Edits to an antibody Fv against a bacterial ankyrin

The target is an ankyrin from Gammaproteobacteria.

Target sequence: MTDKNEQGIANFAALKTAIVNGEEKLIKELLSKQPMQELEKGYLLDLAKMNDNRDIIKLIEDIPEQK

Starting Fv, with the heavy chain (HC) and light chain (LC) each numbered sequentially: VH: QVQLQQSGPRLVRPSQTLSLTCAISGDSVSGGLIFWSWIRQSPSRGLEWLGRTFGKKTWKNDYAVSVKSRITVNPDTSRNQFTLQLNSVTPEDTALYYCARLYYDLDGPFGAYFDYWGQGTLVTVSS VL: QSALTQPASVSGSPGQSITISCTGTSSNIGGINTVNWYQQHPDKAPKVLLYEVSKRPSGVSSRFSGSKSGNTASLTISGLQAEDQADYHCSSRLSGSHFVFGGGTKLTVL

This is the structural model for those sequences.
Amino acid sequence: MTDKNEQGIANFAALKTAIVNGEEKLIKELLSKQPMQELEKGYLLDLAKMNDNRDIIKLIEDIPEQK
Amino acid sequence: QVQLQQSGPRLVRPSQTLSLTCAISGDSVSGGLIFWSWIRQSPSRGLEWLGRTFGKKTWKNDYAVSVKSRITVNPDTSRNQFTLQLNSVTPEDTALYYCARLYYDLDGPFGAYFDYWGQGTLVTVSS
Amino acid sequence: QSALTQPASVSGSPGQSITISCTGTSSNIGGINTVNWYQQHPDKAPKVLLYEVSKRPSGVSSRFSGSKSGNTASLTISGLQAEDQADYHCSSRLSGSHFVFGGGTKLTVL
Repeated sequence: MTDKNEQGIANFAALKTAIVNGEEKLIKELLSKQPMQELEKGYLLDLAKMNDNRDIIKLIEDIPEQK
Repeated sequence: QVQLQQSGPRLVRPSQTLSLTCAISGDSVSGGLIFWSWIRQSPSRGLEWLGRTFGKKTWKNDYAVSVKSRITVNPDTSRNQFTLQLNSVTPEDTALYYCARLYYDLDGPFGAYFDYWGQGTLVTVSS
Repeated sequence: QSALTQPASVSGSPGQSITISCTGTSSNIGGINTVNWYQQHPDKAPKVLLYEVSKRPSGVSSRFSGSKSGNTASLTISGLQAEDQADYHCSSRLSGSHFVFGGGTKLTVL
């Protein structure tokens, strides 16, 4: 079973909350350069687009996708 | 307690536009982590997600590929409601139409589900 | 021709356990935990039973449980009761923002 490690799970949950709260600096600190699964990125984009903050949307759009 | 109340005509002629309204009580159309959706149900296709609208200040849409060229979903914040318009209908668009609220559960990575549904509107497309 | 395949019908007797399957692909079930289950009684709107494969919203009986193995998700109903007679729909999220549903399963309680 491919599970997220504890750091990846904690980072994803924290990233969701930071996006919802519009915390751009925290988002940058939480982002890794590792590719993200396409559907995980889709969930984050839904949250980012809800607040219509162009800088945050771009940060999430720029996450590399794992295809 | 959130309630979704649907309204709109039940008979539409082929080539015309199907229009339905979903009025929201107990919640705001512009609130939270909420995506306002339309889903239809027919014997031949089962449940079929059609599209959604979401946002606070600026509104965004996502539409199913099968209807993308014909569908529009719009919020109406002044009346606390949202609408479906489906252009150029054919008899294959005959279905029971539901509006529904998609709720995101932040406690898990993939928690999103339709937690409140309208009562349904059976729309017949016939000459 | 639903993107997710469910048996058309299943049946069971009161007190028994039954399982309803929902089969898709690695892209909508196997590689992702976005499967939801909805119960629909006649002339009523669907009601969520499970989300994220196995999570129960508040108010849903623990008799309903969910699991996934490979590209097949399963809904199990234990201690079957007459009021469980209904249609059951699985759903999952597709890439991006779209949703797909199974064709539905009619459960008959004998």

All structures and effects on binding here are computed, not measured, and may be mistaken.

What does LC R93→Q do to the starting design? This CDR-L3 arginine lies against target L39 and Y43 and forms a salt bridge with D46.

Prediction: The edit is expected to reduce affinity, so the start remains the incumbent, the best design so far. Glutamine touches and hydrogen bonds to target Y43 but gives up L39 and D46. Losing the positive charge beside the aspartate is a likely cost.

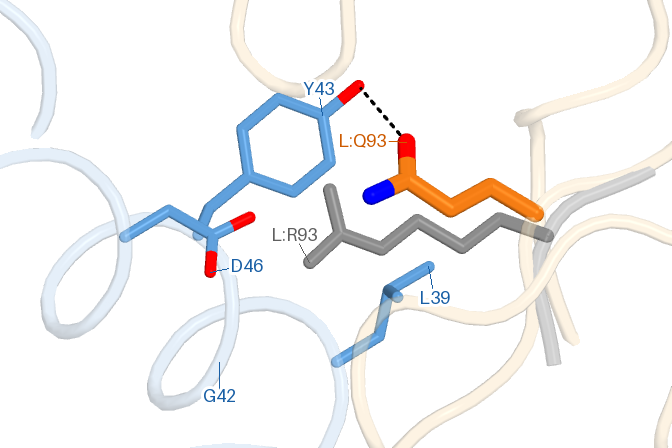
LC R93→Q near target L39, Y43 and D46, with the old side chain gray, the new one orange and target residues blue. Each close-up shows one of several predicted models, with close polar atoms joined by dashes; the discussion ignores those that don't recur across predictions.

How does HC R52→W fare? The arginine, in CDR-H2, also forms a salt bridge with target D46.

Prediction: Predicted affinity is much lower, and the incumbent stays. The design cannot be placed reliably on the target, so its contacts are unknown. Tryptophan has no charge to offer target D46, and its bulk may fit poorly.

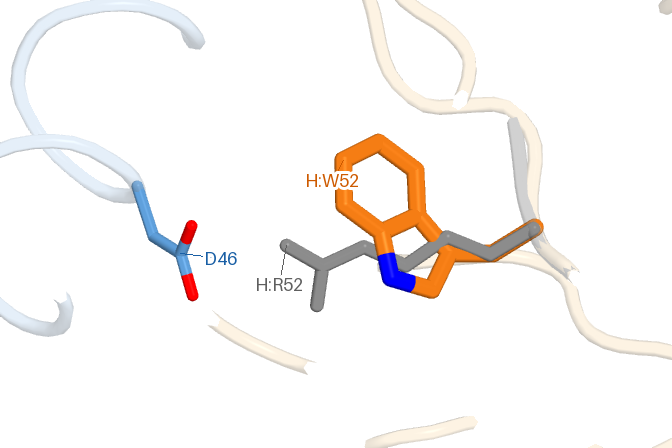
HC R52→W beside target D46, with the variant laid onto the earlier design's pose.

What about HC R52→Y, which puts a phenol ring in place of the same partner of target D46?

Prediction: This is expected to reduce affinity greatly and is not kept. Again no dependable bound structure emerges. A similar result from rings of different sizes points to the missing salt bridge.

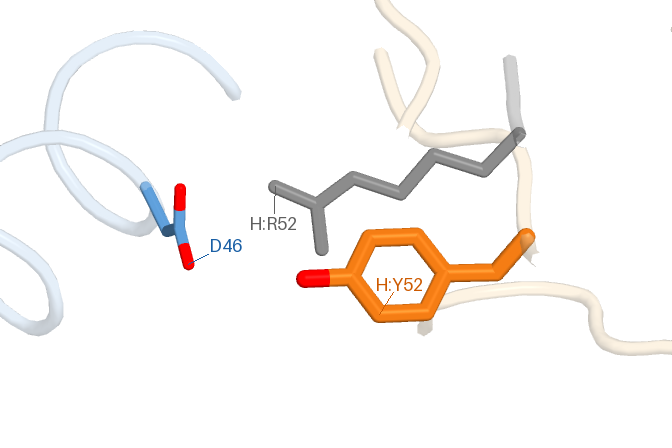
HC R52→Y beside target D46.

What follows from HC K60→Y? This CDR-H2 lysine rests against target K49 and forms a salt bridge with D52.

Prediction: Predicted affinity is higher, and this design becomes the incumbent. Tyrosine loses the salt bridge but stays against target K49. A neutral ring probably suits that lysine's long hydrocarbon stem better than a neighbor of like charge does.

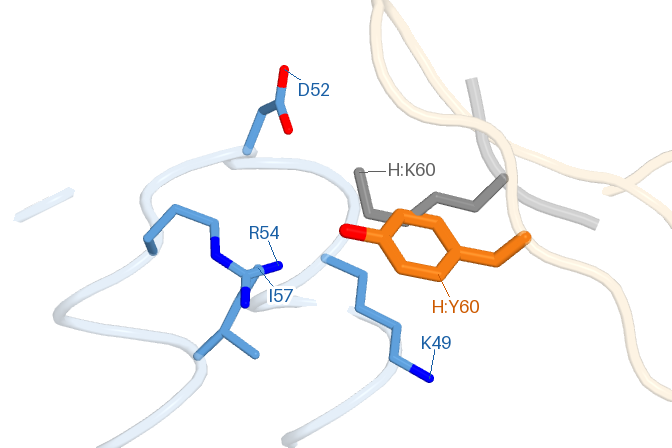
HC K60→Y among target K49, D52, R54 and I57.

With HC Y60 carried forward, what is the effect of HC P109→A? The proline, in CDR-H3, contacts target F12.

Prediction: Predicted affinity is about the same, so proline stays. Alanine leaves target F12 and makes a backbone hydrogen bond to K16, while LC R93 loses touch with target Y43. The gain may offset the losses.

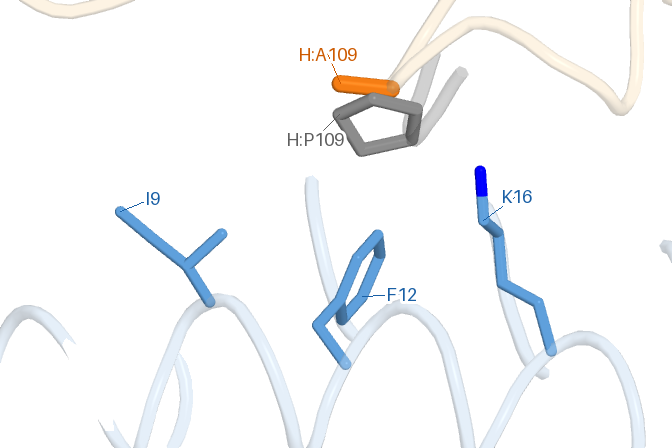
HC P109→A near target I9, F12 and K16.

How does HC R52→Y compare with the incumbent now that HC Y60 shares its loop? The arginine still pairs with target D46.

Prediction: The design has lower predicted affinity and is set aside. Tyrosine finds no lasting contact with the target. HC Y104 also parts from target L47, and HC L106 from target V20. HC D62, in the framework, no longer sits near the like charge of target D46, but that relief apparently cannot repay the lost salt bridge and packing.

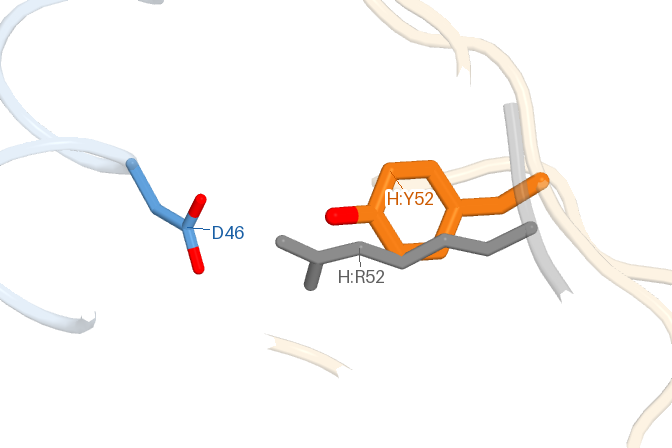
HC R52→Y beside target D46, in the design carrying HC Y60.

What happens with HC Y104→E? This CDR-H3 tyrosine lies across target Y43, D46 and L47 and hydrogen bonds to D46.

Prediction: Affinity is expected to change little, and the incumbent holds. Glutamate confines itself to target Y43, touching it and forming a hydrogen bond. LC I32 gains target Q37 and E40, while LC R93 loses target L39. These shifts may explain why removing such a well-connected ring is tolerated.

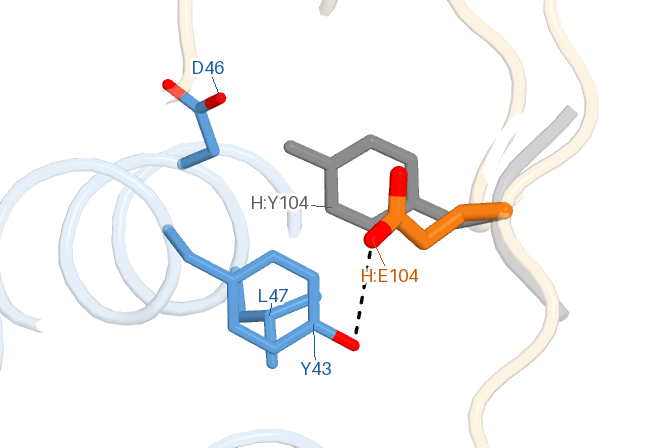
HC Y104→E with target Y43, D46 and L47.

Where does HC F110→W rank? The phenylalanine, in CDR-H3, sits among target F12, E40 and Y43.

Prediction: It is roughly level with the incumbent in predicted affinity and is not adopted. Tryptophan keeps target E40 but trades F12 and Y43 for L39, and HC L106 loses target V20. The larger ring seems to relocate the packing without improving it.

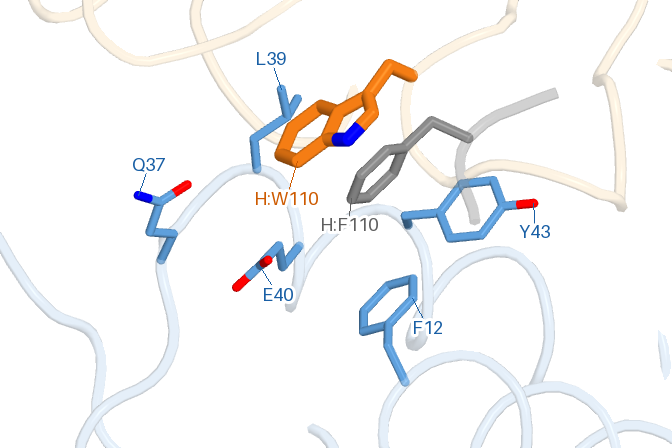
HC F110→W among target F12, L39, E40 and Y43.

What comes of HC T58→S in CDR-H2, where threonine hydrogen bonds to target D52?

Prediction: Predicted affinity is essentially unchanged, and threonine stays. Serine bonds to target D52 through both side chain and backbone, and HC Y60 gains a hydrogen bond to the same aspartate. Serine and threonine share a hydroxyl, so the methyl group appears dispensable.

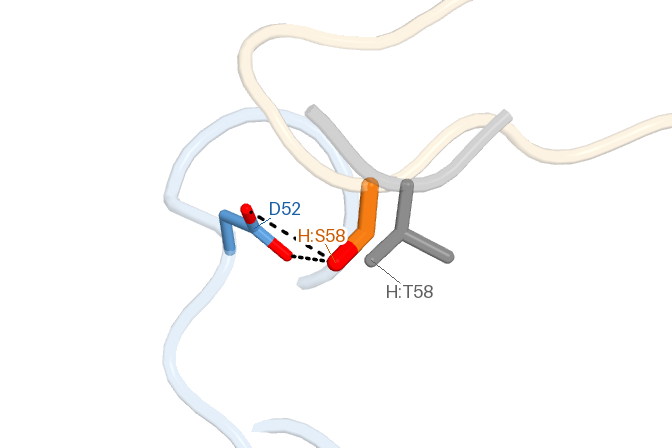
HC T58→S beside target D52.

How does the design respond to LC S95→Y? In the incumbent, this CDR-L3 serine only grazes target E38 and L39.

Prediction: No clear change in affinity is expected, so the edit is dropped. The ring settles against target E38, but HC L106 loses target V20 and LC R93 loses target Y43. The local gain may be cancelled elsewhere.

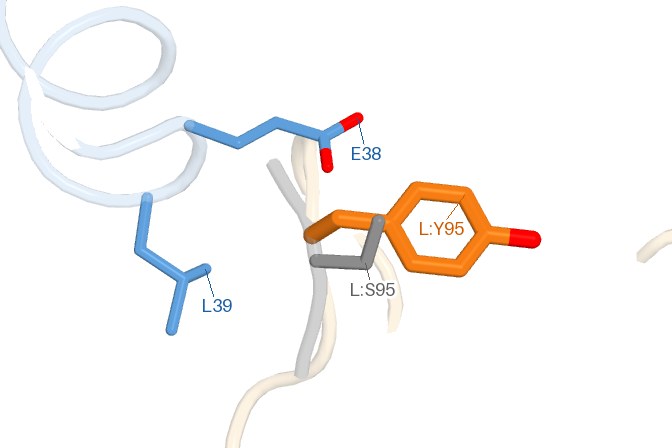
LC S95→Y near target E38 and L39.

What does HC L106→W bring? This CDR-H3 leucine meets the hydrophobic target residues V20 and L47, and its backbone hydrogen bonds to target K16.

Prediction: The two designs have similar predicted affinity, and leucine is retained. Tryptophan preserves those contacts and also leans on target K16, while HC L33 reaches target L47. However, HC F35 loses target M50, and HC Y104 loses its packing with target D46 and L47. The extra bulk seems to gain contact at its neighbors' expense.

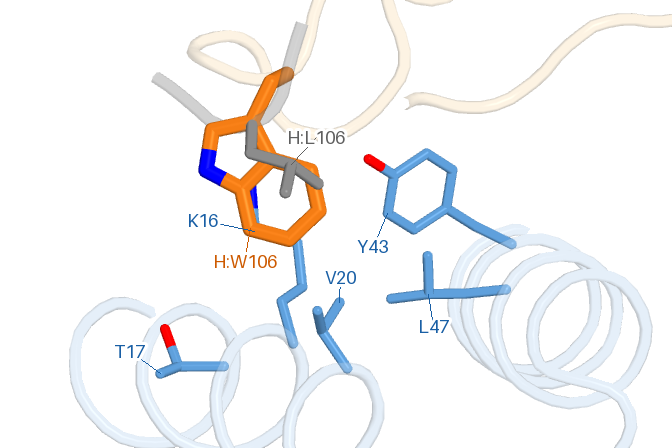
HC L106→W with target K16, V20 and L47.

What is the result of HC G31→Y? The glycine, in CDR-H1, makes only marginal contact with target M50.

Prediction: Predicted affinity hardly moves, leaving the incumbent in place. Tyrosine forms no consistent contact, although HC L33 picks up target L47. A large side chain probably adds little when it has no partner.

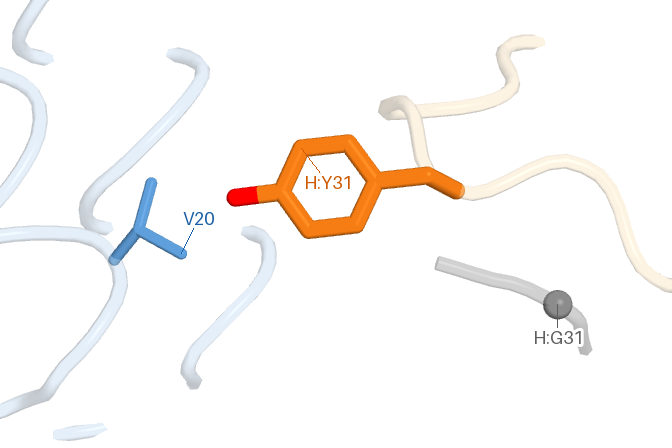
HC G31→Y and target V20, with the old binder laid onto the new pose.

How does LC L94→A turn out? This CDR-L3 leucine just brushes target L39.

Prediction: The edit is expected to enhance affinity and joins HC Y60 in a new incumbent. Alanine has equally little contact with target L39, and the differences lie elsewhere. Backbone hydrogen bonds appear from HC P109 to target K16 and from HC G111 to target Y43, and LC I32 reaches target E40. Meanwhile HC P109 loses target F12, and LC R93 loses target L39. A smaller side chain may let the loops settle differently, though its own contacts do not explain the gain.

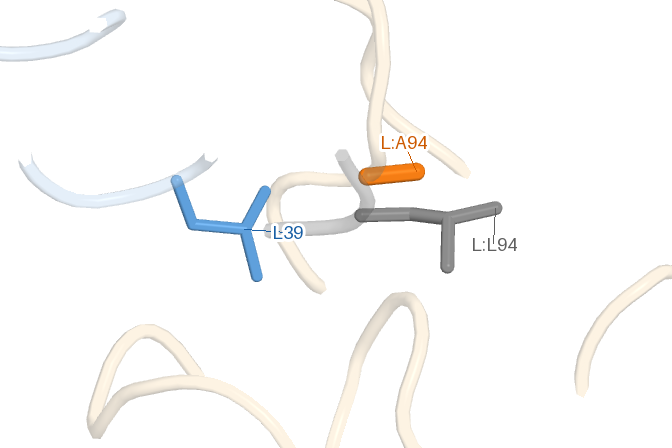
LC L94→A near target L39.

On that incumbent, what does HC F35→A do? The CDR-H1 ring rests against target D46 and M50.

Prediction: Predicted affinity is higher, and the edit is carried forward. Alanine scarcely reaches target M50, but HC Y104 now contacts that methionine. HC P109 regains target F12, and HC K57 adds a backbone hydrogen bond to target D52. The ring may have been keeping the neighboring loops from fitting closely.

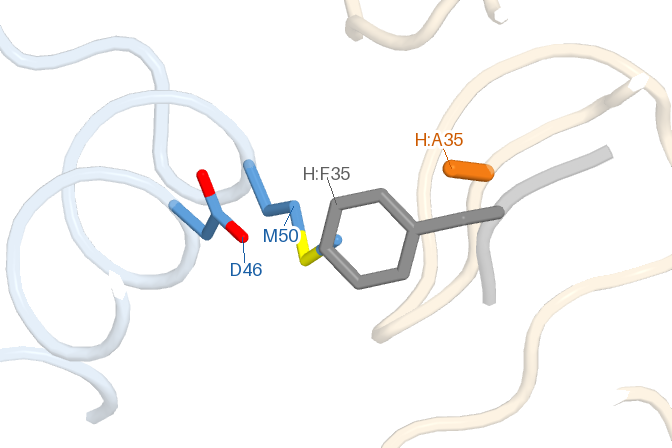
HC F35→A with target D46 and M50.

What about HC A35→V, which puts a branched side chain where the incumbent's alanine lightly touches target M50?

Prediction: Affinity is expected to stay about level, so alanine remains. Valine's contact with target M50 is just as faint. HC F54 gains target D46, and HC D62 is no longer close to that like charge, with no evident net benefit. Either small side chain seems to fit.

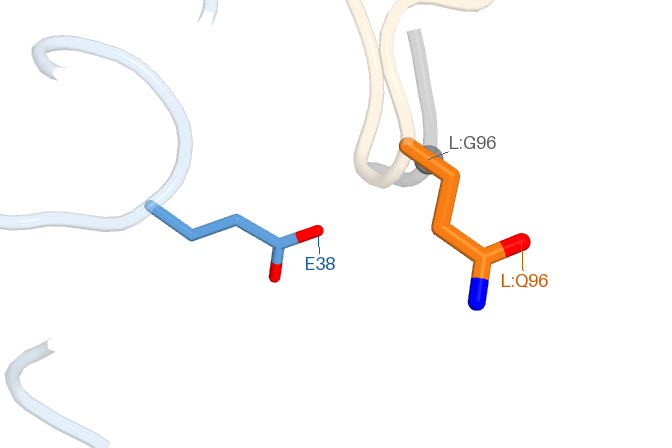
HC A35→V beside target M50.

I must correct the order here.

The document in its proper order continues below.

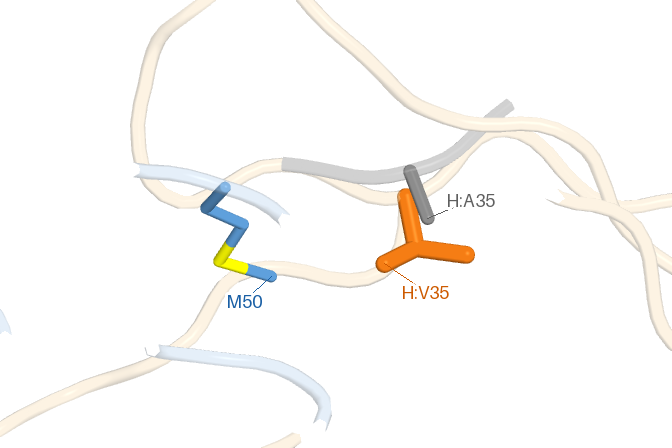

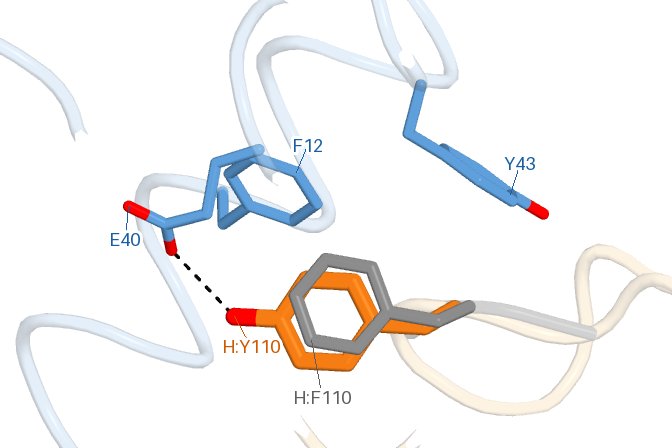

VH: QVQLQQSGPRLVRPSQTLSLTCAISGDSVSGGLIAWSWIRQSPSRGLEWLGRTFGKKTWYNDYAVSVKSRITVNPDTSRNQFTLQLNSVTPEDTALYYCARLYYDLDGPFGAYFDYWGQGTLVTVSS VL: QSALTQPASVSGSPGQSITISCTGTSSNIGGINTVNWYQQHPDKAPKVLLYEVSKRPSGVSSRFSGSKSGNTASLTISGLQAEDQADYHCSSRASGSHFVFGGGTKLTVL

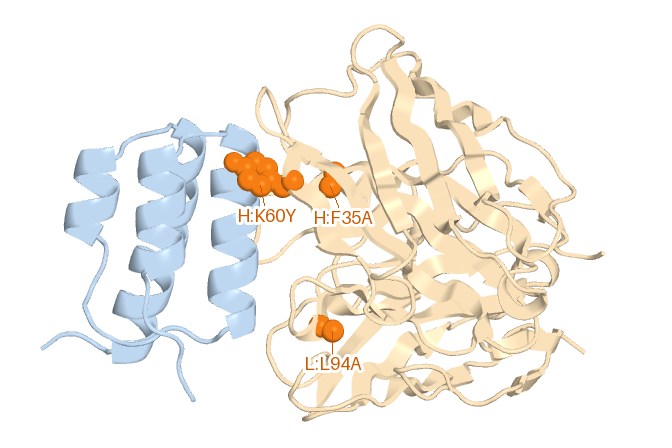